# Designing a minibinder for a Caudoviricetes minor tail protein

The target is a minor tail protein from unclassified Caudoviricetes, possibly a single domain of it.

Target sequence: MNRGAGLTLAPLSRKLVLPTTEERIMDRPKGYSVGITEVRKLYGNYRRPGTWPDGTTQYRVTVKNPAGKTMTFPYFHGPAITRTPTAGEVVGAAISDGMFWEQYPDFEEFCLETDQEPDSKEAKASYDACKSMSERTREIFGDDFDDWCEYSAE

Starting binder: MSFAFRFSRRRVKLSDEEAKRIRKVLERMAEQVDPDDKEDLIESFVELLRKGISKGFAYVALTVLYDDYPDYADEIDEIFQIIESGR

Here is the predicted structure of the unmutated complex.
Amino acid sequence: MNRGAGLTLAPLSRKLVLPTTEERIMDRPKGYSVGITEVRKLYGNYRRPGTWPDGTTQYRVTVKNPAGKTMTFPYFHGPAITRTPTAGEVVGAAISDGMFWEQYPDFEEFCLETDQEPDSKEAKASYDACKSMSERTREIFGDDFDDWCEYSAE
Amino acid sequence: MSFAFRFSRRRVKLSDEEAKRIRKVLERMAEQVDPDDKEDLIESFVELLRKGISKGFAYVALTVLYDDYPDYADEIDEIFQIIESGR
Repeated sequence: MNRGAGLTLAPLSRKLVLPTTEERIMDRPKGYSVGITEVRKLYGNYRRPGTWPDGTTQYRVTVKNPAGKTMTFPYFHGPAITRTPTAGEVVGAAISDGMFWEQYPDFEEFCLETDQEPDSKEAKASYDACKSMSERTREIFGDDFDDWCEYSAE
Repeated sequence: MSFAFRFSRRRVKLSDEEAKRIRKVLERMAEQVDPDDKEDLIESFVELLRKGISKGFAYVALTVLYDDYPDYADEIDEIFQIIESGR
């Protein structure tokens, strides 16, 4: 019922464990470093629709795997969230971004999902970029990919 | 939350001022690369942003640059800031 289902799921009530000072039940996969750097807080006098609100914190995240390979990506917290993101939050976001292409590997389906014309230069470029990110995410997490999915879902 | 923005149908279209700022950042980033690669990097990326592209695609494209230009993380951070501030 509940194993791995954390990616799709409701609370972990079916996995009742004795509460501890550590609220996290699952161990983080070993040999990784997750560096989270606060870059800046975002403020602007001019706002396009769809930008982050003033006071949003911009982070840069670098994940290093046991082989020493890295991936780097941005992460944003809106102004109401003042704490530093956790490793689970930032890795979960990266995995979700990487898995998007895997959900739509057919180019025409990708274009429909992203509202792009298949014969546009933008569509091909975006498809190739998403594929590259998906492949990089799989490379970085390797055999630990499913464990990271499970850990980040908590 | 980069995932939500990457798959958003919202468009990013830069003003001339924003495009100029991003061009300056890309120029600093490209000072140590082949001149042909510099031209391709700057013209292709800035022009796509000026025409208007999905915000999700902009994020994916910029995220890939971290891998391609690992020594220029600060510059890429600045491009994200320009896109997200609306300045």

All structures and binding outcomes here are computed predictions, and none has been measured in an experiment.

## Step 1: K13F+F80W+I82V

Assume K13F+F80W+I82V is introduced. Is binding predicted to drop? Yes, it is.

In the binder's fourth helix, W80 rests on target P74 and F76, as F80 does. Nearby, V82 gains a backbone hydrogen bond to target R48, which loop position 13 only grazes before and after. The larger tryptophan may fit less comfortably, but the contacts do not explain the decline. The starting design remains the incumbent, the best so far.

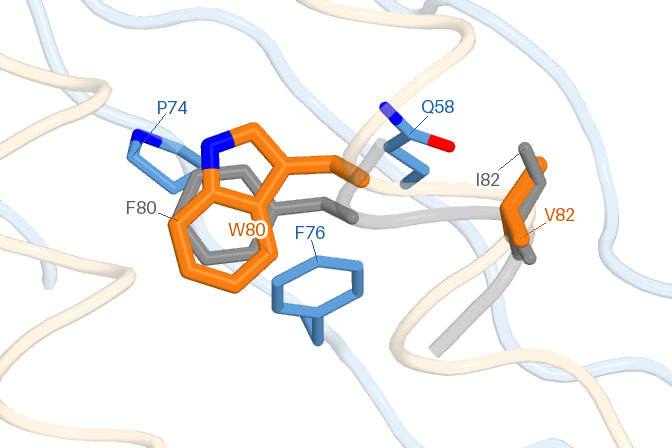
F80W and I82V near target Q58, P74 and F76, with old side chains gray, new ones orange and target residues blue. Each close-up shows one of several predicted models, with close polar atoms joined by dashes; the discussion ignores those that don't recur across predictions.

## Step 2: F7S+I53R

What happens to binding with F7S+I53R? It is predicted to stay about level.

Both substitutions sit in binder loops. S7 gives up the packing on target F100, and R53 leaves target E122 to brush D115 and Q116. Binder R11 and S54 also release E122, but binder K51 forms a salt bridge to it, and binder E84 gains a hydrogen bond to target W52. Gains may offset losses. Neither substitution is kept.

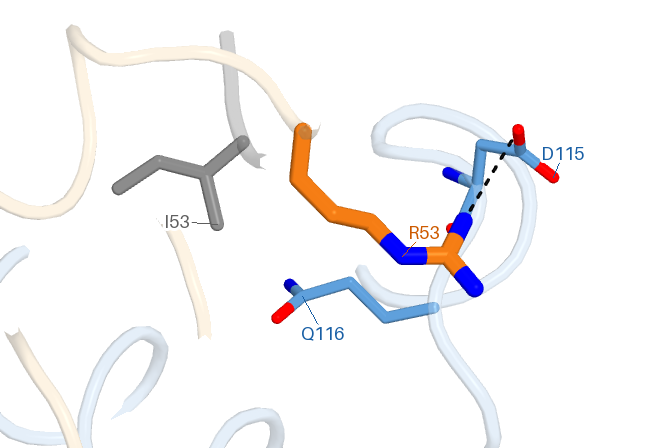
I53R near target D115 and Q116, with the old binder laid onto the new pose.

## Step 3: S54G+F80N

Were the binder to carry S54G+F80N, how would it fare against the incumbent? Far worse, the prediction says.

Loop residue 54 loses its backbone hydrogen bond to target E122. N80 still reaches target F76 but no longer P74, and the pose shifts. A small polar amide is probably poor cover for those two nonpolar rings, though glycine may also loosen the loop. The incumbent stands.

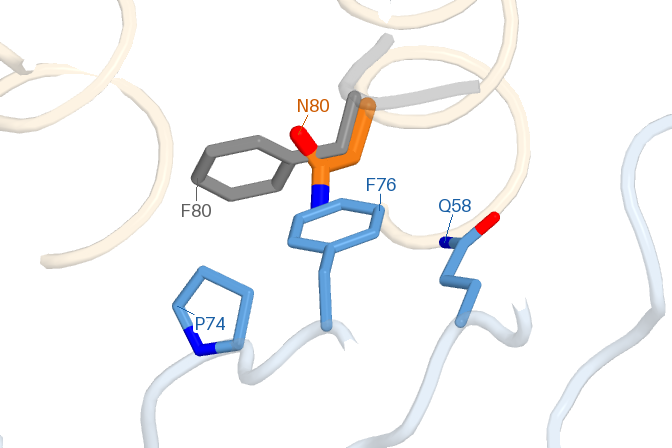
F80N beside target Q58, P74 and F76.

## Step 4: R10A+Y66H

Suppose R10A+Y66H is made. Is binding expected to weaken? Yes, sharply.

Y66, in the binder's third helix, lies across target R60, T72 and F73, while H66 holds only T72. In the binder's early loop, R10 packs against target G50, which A10 merely skims. Histidine's smaller ring plausibly cannot span the same surface, but either substitution could contribute. Both are discarded.

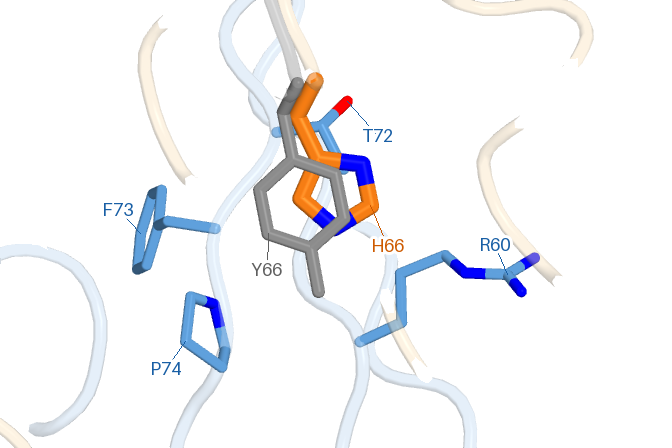
Y66H with target R60, T72, F73 and P74.

## Step 5: R6F+D67P

How does binding respond to R6F+D67P? It is predicted to fall steeply, and the variant has no reliable placement on the target.

In the incumbent, loop residue R6 hardly meets target F100, whereas D67 in the third helix forms a salt bridge with target R136. Proline removes that charge and lacks the backbone NH a helix normally uses, making it the likelier culprit. The pair is dropped.

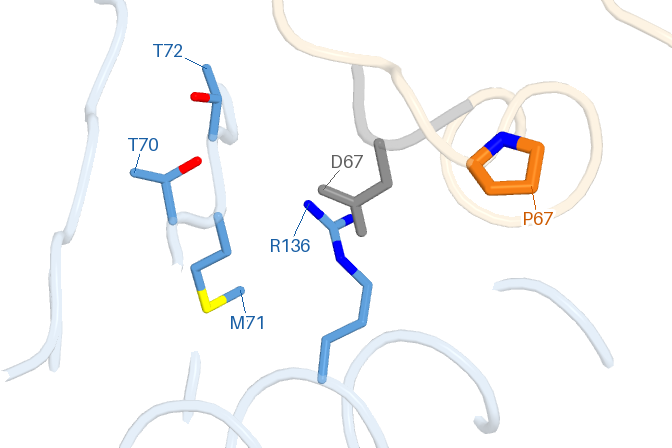
D67P near target T70, M71, T72 and R136.

## Step 6: R6G+D77E

How would a binder with R6G+D77E compare with the incumbent? It is expected to bind less well.

G6 loses only a glancing contact with target F100. D77, in the fourth helix, packs on target V39 and R60, forms a salt bridge with R60 and makes a backbone hydrogen bond with target Q58. E77 keeps the V39 contact and the salt bridge but loses the rest, and the pose moves. Reach may matter here as well as charge. The incumbent is unchanged.

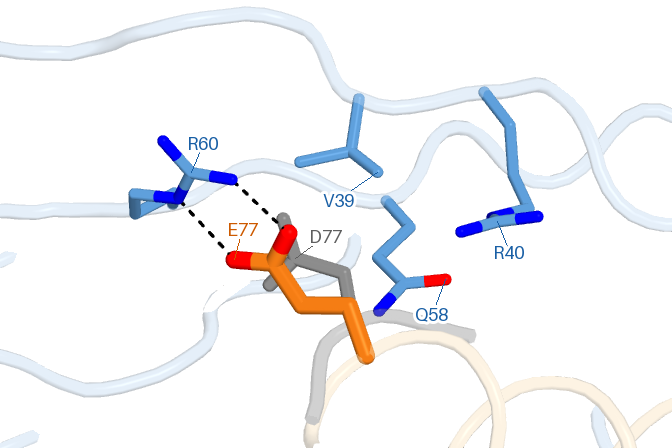
D77E among target V39, R40, Q58 and R60.

## Step 7: D77H+I83V

Assume D77H+I83V is introduced. Does predicted binding drop? Yes, heavily, and no dependable pose emerges.

Histidine removes the negative charge facing target R60. Further along the fourth helix, valine shortens I83, which makes a backbone hydrogen bond to target R48 in the incumbent. Since valine can make backbone bonds too, the missing acid is the stronger suspect. Neither is retained.

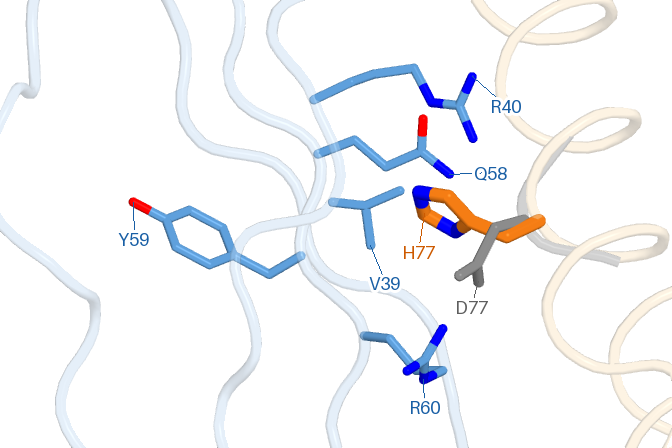
D77H, laid onto the earlier design's pose, beside target V39, R40, Q58, Y59 and R60.

## Step 8: F57G+I82F+E84A

What does F57G+I82F+E84A do to binding? The prediction is a large loss, with the binder's position left uncertain.

In the incumbent, F57 in the third helix packs on target A125 and S126, E84 lies against target W52 and F76, and I82 only grazes target R48. Glycine and alanine strip side chains from two separate patches, which the added phenylalanine apparently cannot make up for. The starting design stays.

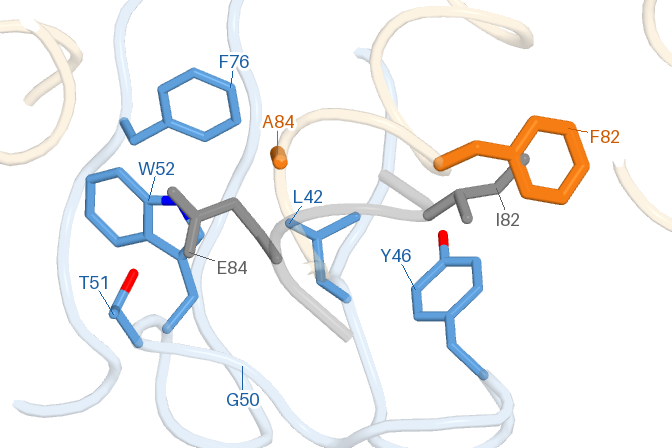
E84A and I82F with target L42, Y46, G50, T51, W52 and F76.

## Step 9: A4L+R6G

Were the binder to carry A4L+R6G, how would it fare? Better than the incumbent, by prediction.

A4, in the N-terminal loop, has no lasting contact. L4 packs on target D97, F100 and C130 and makes a backbone hydrogen bond to D97. G6 stays off the target, while binder F3 and F5 gain packing. Leucine plausibly fills a partly nonpolar patch that alanine cannot reach, though glycine may help the loop settle. Both substitutions enter the new incumbent.

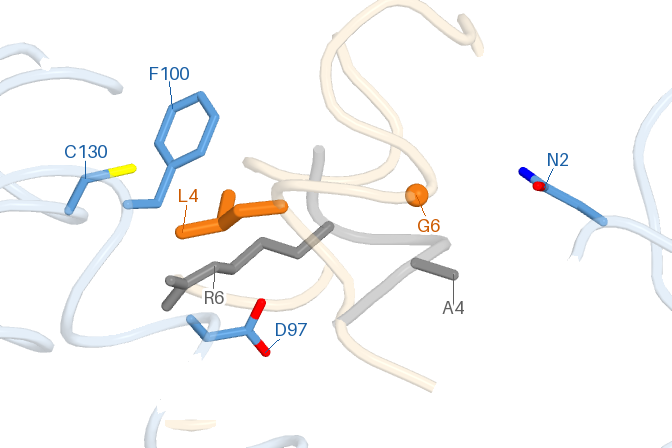
A4L and R6G near target N2, D97, F100 and C130, with the old binder laid onto the new pose.

## Step 10: V60T+D67E+R87F

Suppose V60T+D67E+R87F is added. Is binding predicted to decline? Yes, it is.

In the third helix, V60 packs on target A129 and M133, but the more polar T60 keeps only A129. E67 trades the salt bridge with target R136 for a hydrogen bond to the backbone of target T72. Terminal residue 87 is peripheral either way, and binder F3 and L4 lose their backbone bonds to target D97. As at position 77, a longer acid seems an imperfect replacement. None is kept.

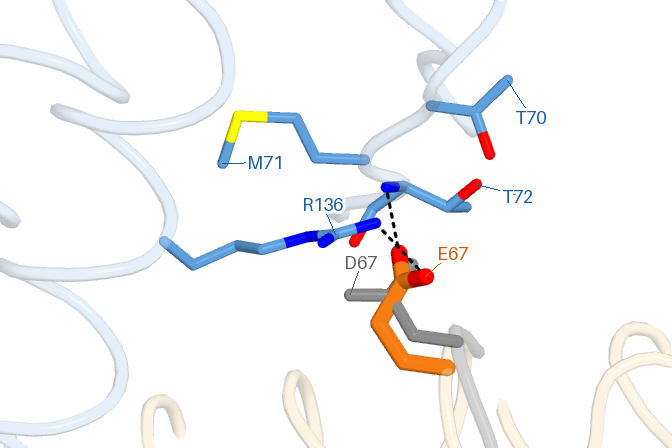
D67E near target T70, M71, T72 and R136.

## Step 11: L14Y+D77F+I83Q

What becomes of binding with L14Y+D77F+I83Q? It is predicted to weaken greatly, and no trustworthy pose is found.

In the incumbent, both loop residue L14 and helical I83 contact target R48, so that site may be disturbed. F77 also puts an uncharged ring where aspartate pairs with target R60. This echoes the other replacements of D77, although none is tested alone. The incumbent holds.

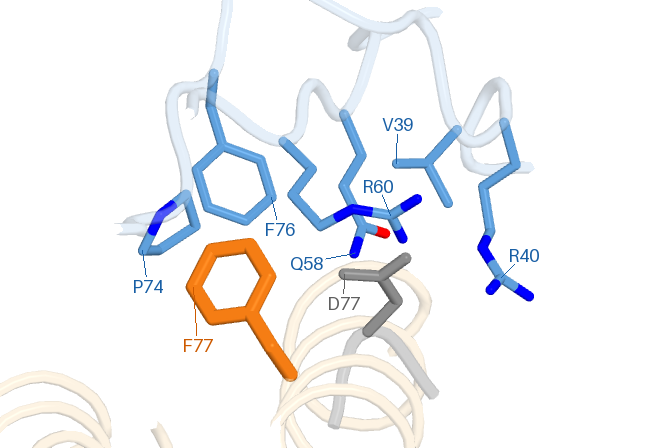
D77F, laid onto the earlier design's pose, among target V39, R40, Q58, R60, P74 and F76.

## Step 12: S2D+L14M+A73I

How would a binder carrying S2D+L14M+A73I compare? It is expected to bind better than the incumbent.

S2 packs on target S96 and hydrogen bonds to target D97, while D2 does neither, perhaps through charge repulsion. M14 lets go of target R48. In the fourth helix, I73 packs on target R60 as alanine does, with more nonpolar surface to offer.

The pose shifts: binder F3 and L4 release D97, while binder V12, K51 and I53 gain packing on target P49, K121 and A125, respectively. The benefit may come from this reseating, and no single substitution can be credited. All three are carried forward.

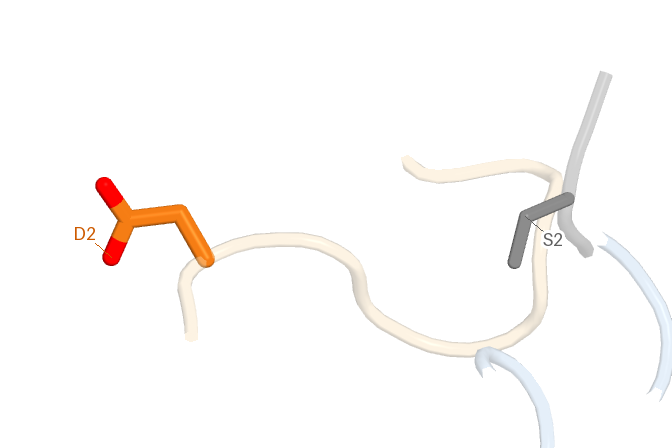
S2D, with the old binder laid onto the new pose and no target residue close enough to draw.

## Step 13: F3Y+E84L

Assume F3Y+E84L is introduced. Is binding expected to drop? Yes, by a wide margin, with no convincing pose.

Loop residue F3 now only brushes target S96. E84, by contrast, packs on target W52 and F76 and hydrogen bonds to W52 through both backbone and side chain. Leucine cannot supply the side-chain bond, a likelier explanation than tyrosine's extra hydroxyl. Both are discarded.

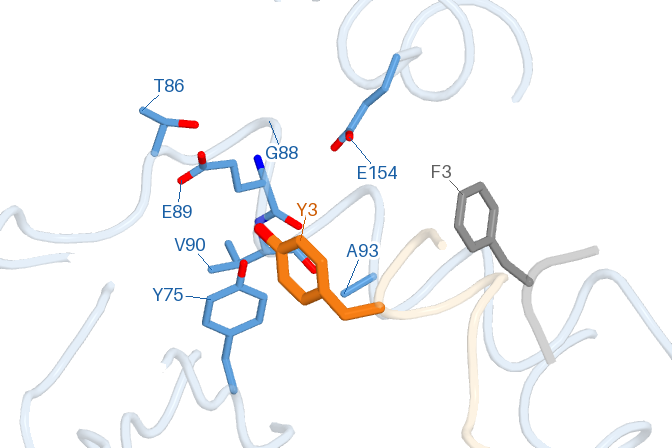
F3Y, laid onto the earlier design's pose, near target Y75, T86, G88, E89, V90, A93 and E154.

## Step 14: D2G+E84F

What happens to binding with D2G+E84F? The computed result is a steep fall.

F84 keeps the backbone bond and packing with target W52, but loses the side-chain hydrogen bond and the contact with target F76. G2 gains a backbone bond to target S96. The pose shifts, returning binder F3 and L4 to target D97 and undoing the packing gained in step 12. An aromatic ring seems not to replace glutamate here, though G2 may also drive the change. The incumbent stays.

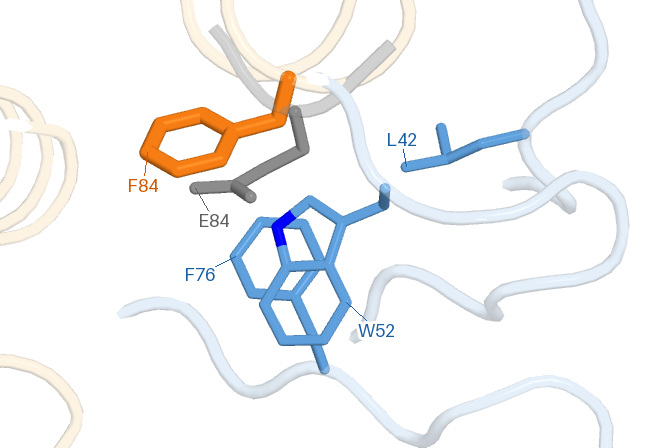
E84F beside target L42, W52 and F76.

## Step 15: F57L+T63S+I73P

Were the binder to carry F57L+T63S+I73P, how would it fare? Worse, according to the prediction.

F57 now spans target F110, T114, S126 and C130, while L57 reaches only the first two. In the same helix, S63 loses threonine's packing on target P74 and hydrogen bond to target R136. P73 still meets target R60 but may strain its helix, and the pose moves. The smaller side chains probably fill the interface less well. None is adopted.

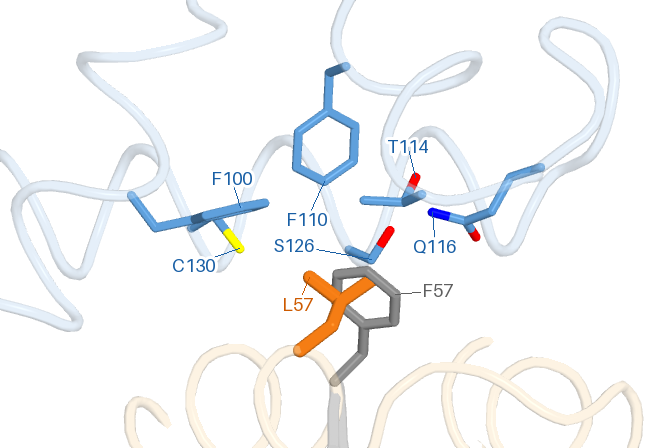
F57L among target F100, F110, T114, Q116, S126 and C130.

## Step 16: T63S+D67N+I73P

Suppose T63S+D67N+I73P is made. Is binding predicted to drop? Yes, severely.

N67 keeps aspartate's hydrogen bond to the backbone of target T72, but packs against target R136 without a salt bridge. S63 moves onto target M133 and again loses its bond to R136, while P73 stays on target R60 in a shifted pose. The decline exceeds that of step 15, which shares T63S+I73P, suggesting that neutralizing D67 costs more than F57L in this setting. The incumbent remains.

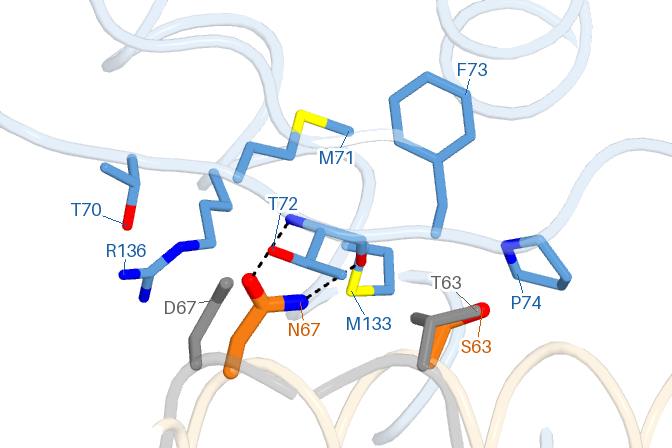
D67N and T63S with target T70, M71, T72, F73, P74, M133 and R136.

## The resulting design

The best design comes from step 12 and carries S2D+A4L+R6G+L14M+A73I. It is predicted to bind far better than the start, and its interface is modelled with confidence.

Final binder: MDFLFGFSRRRVKMSDEEAKRIRKVLERMAEQVDPDDKEDLIESFVELLRKGISKGFAYVALTVLYDDYPDYIDEIDEIFQIIESGR

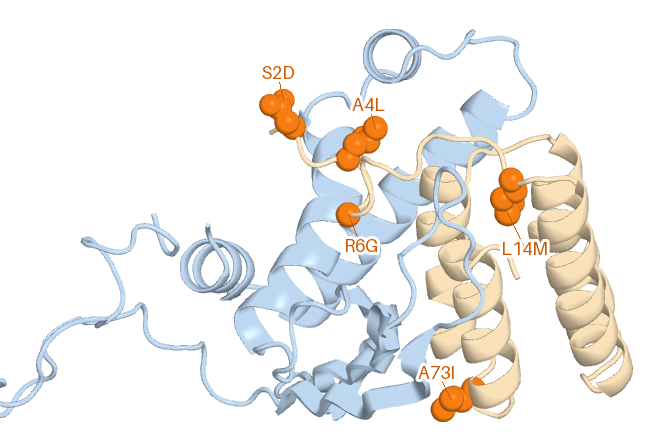
The whole final complex, with the target pale blue, the binder pale orange and side chains that differ from the start as orange spheres.

## What this target wants

The predictions favor an interface carried by the binder's third and fourth helices. Because substitutions come in groups, each positional preference is an inference.

Three acids stand out: binder D67 facing target R136, D77 facing target R60, and E84 against target W52. Every variant replacing one is predicted to bind less well, even when glutamate stands in for aspartate.

Around them, the predictions favor aromatic rings: binder F57 on the target's F110 to C130 patch, Y66 across target R60, T72 and F73, and F80 on target P74 and F76. Binder Y59, never varied, shares that last patch. Nonpolar V60 suits target A129 and M133, and T63 offers both packing and a hydroxyl for target R136.

The predicted gains come from changes in the N-terminal region and from a group that includes isoleucine at 73, so these look the most adaptable sites. Avoid neutralizing the acids, shrinking the aromatics or placing proline in the contact helices.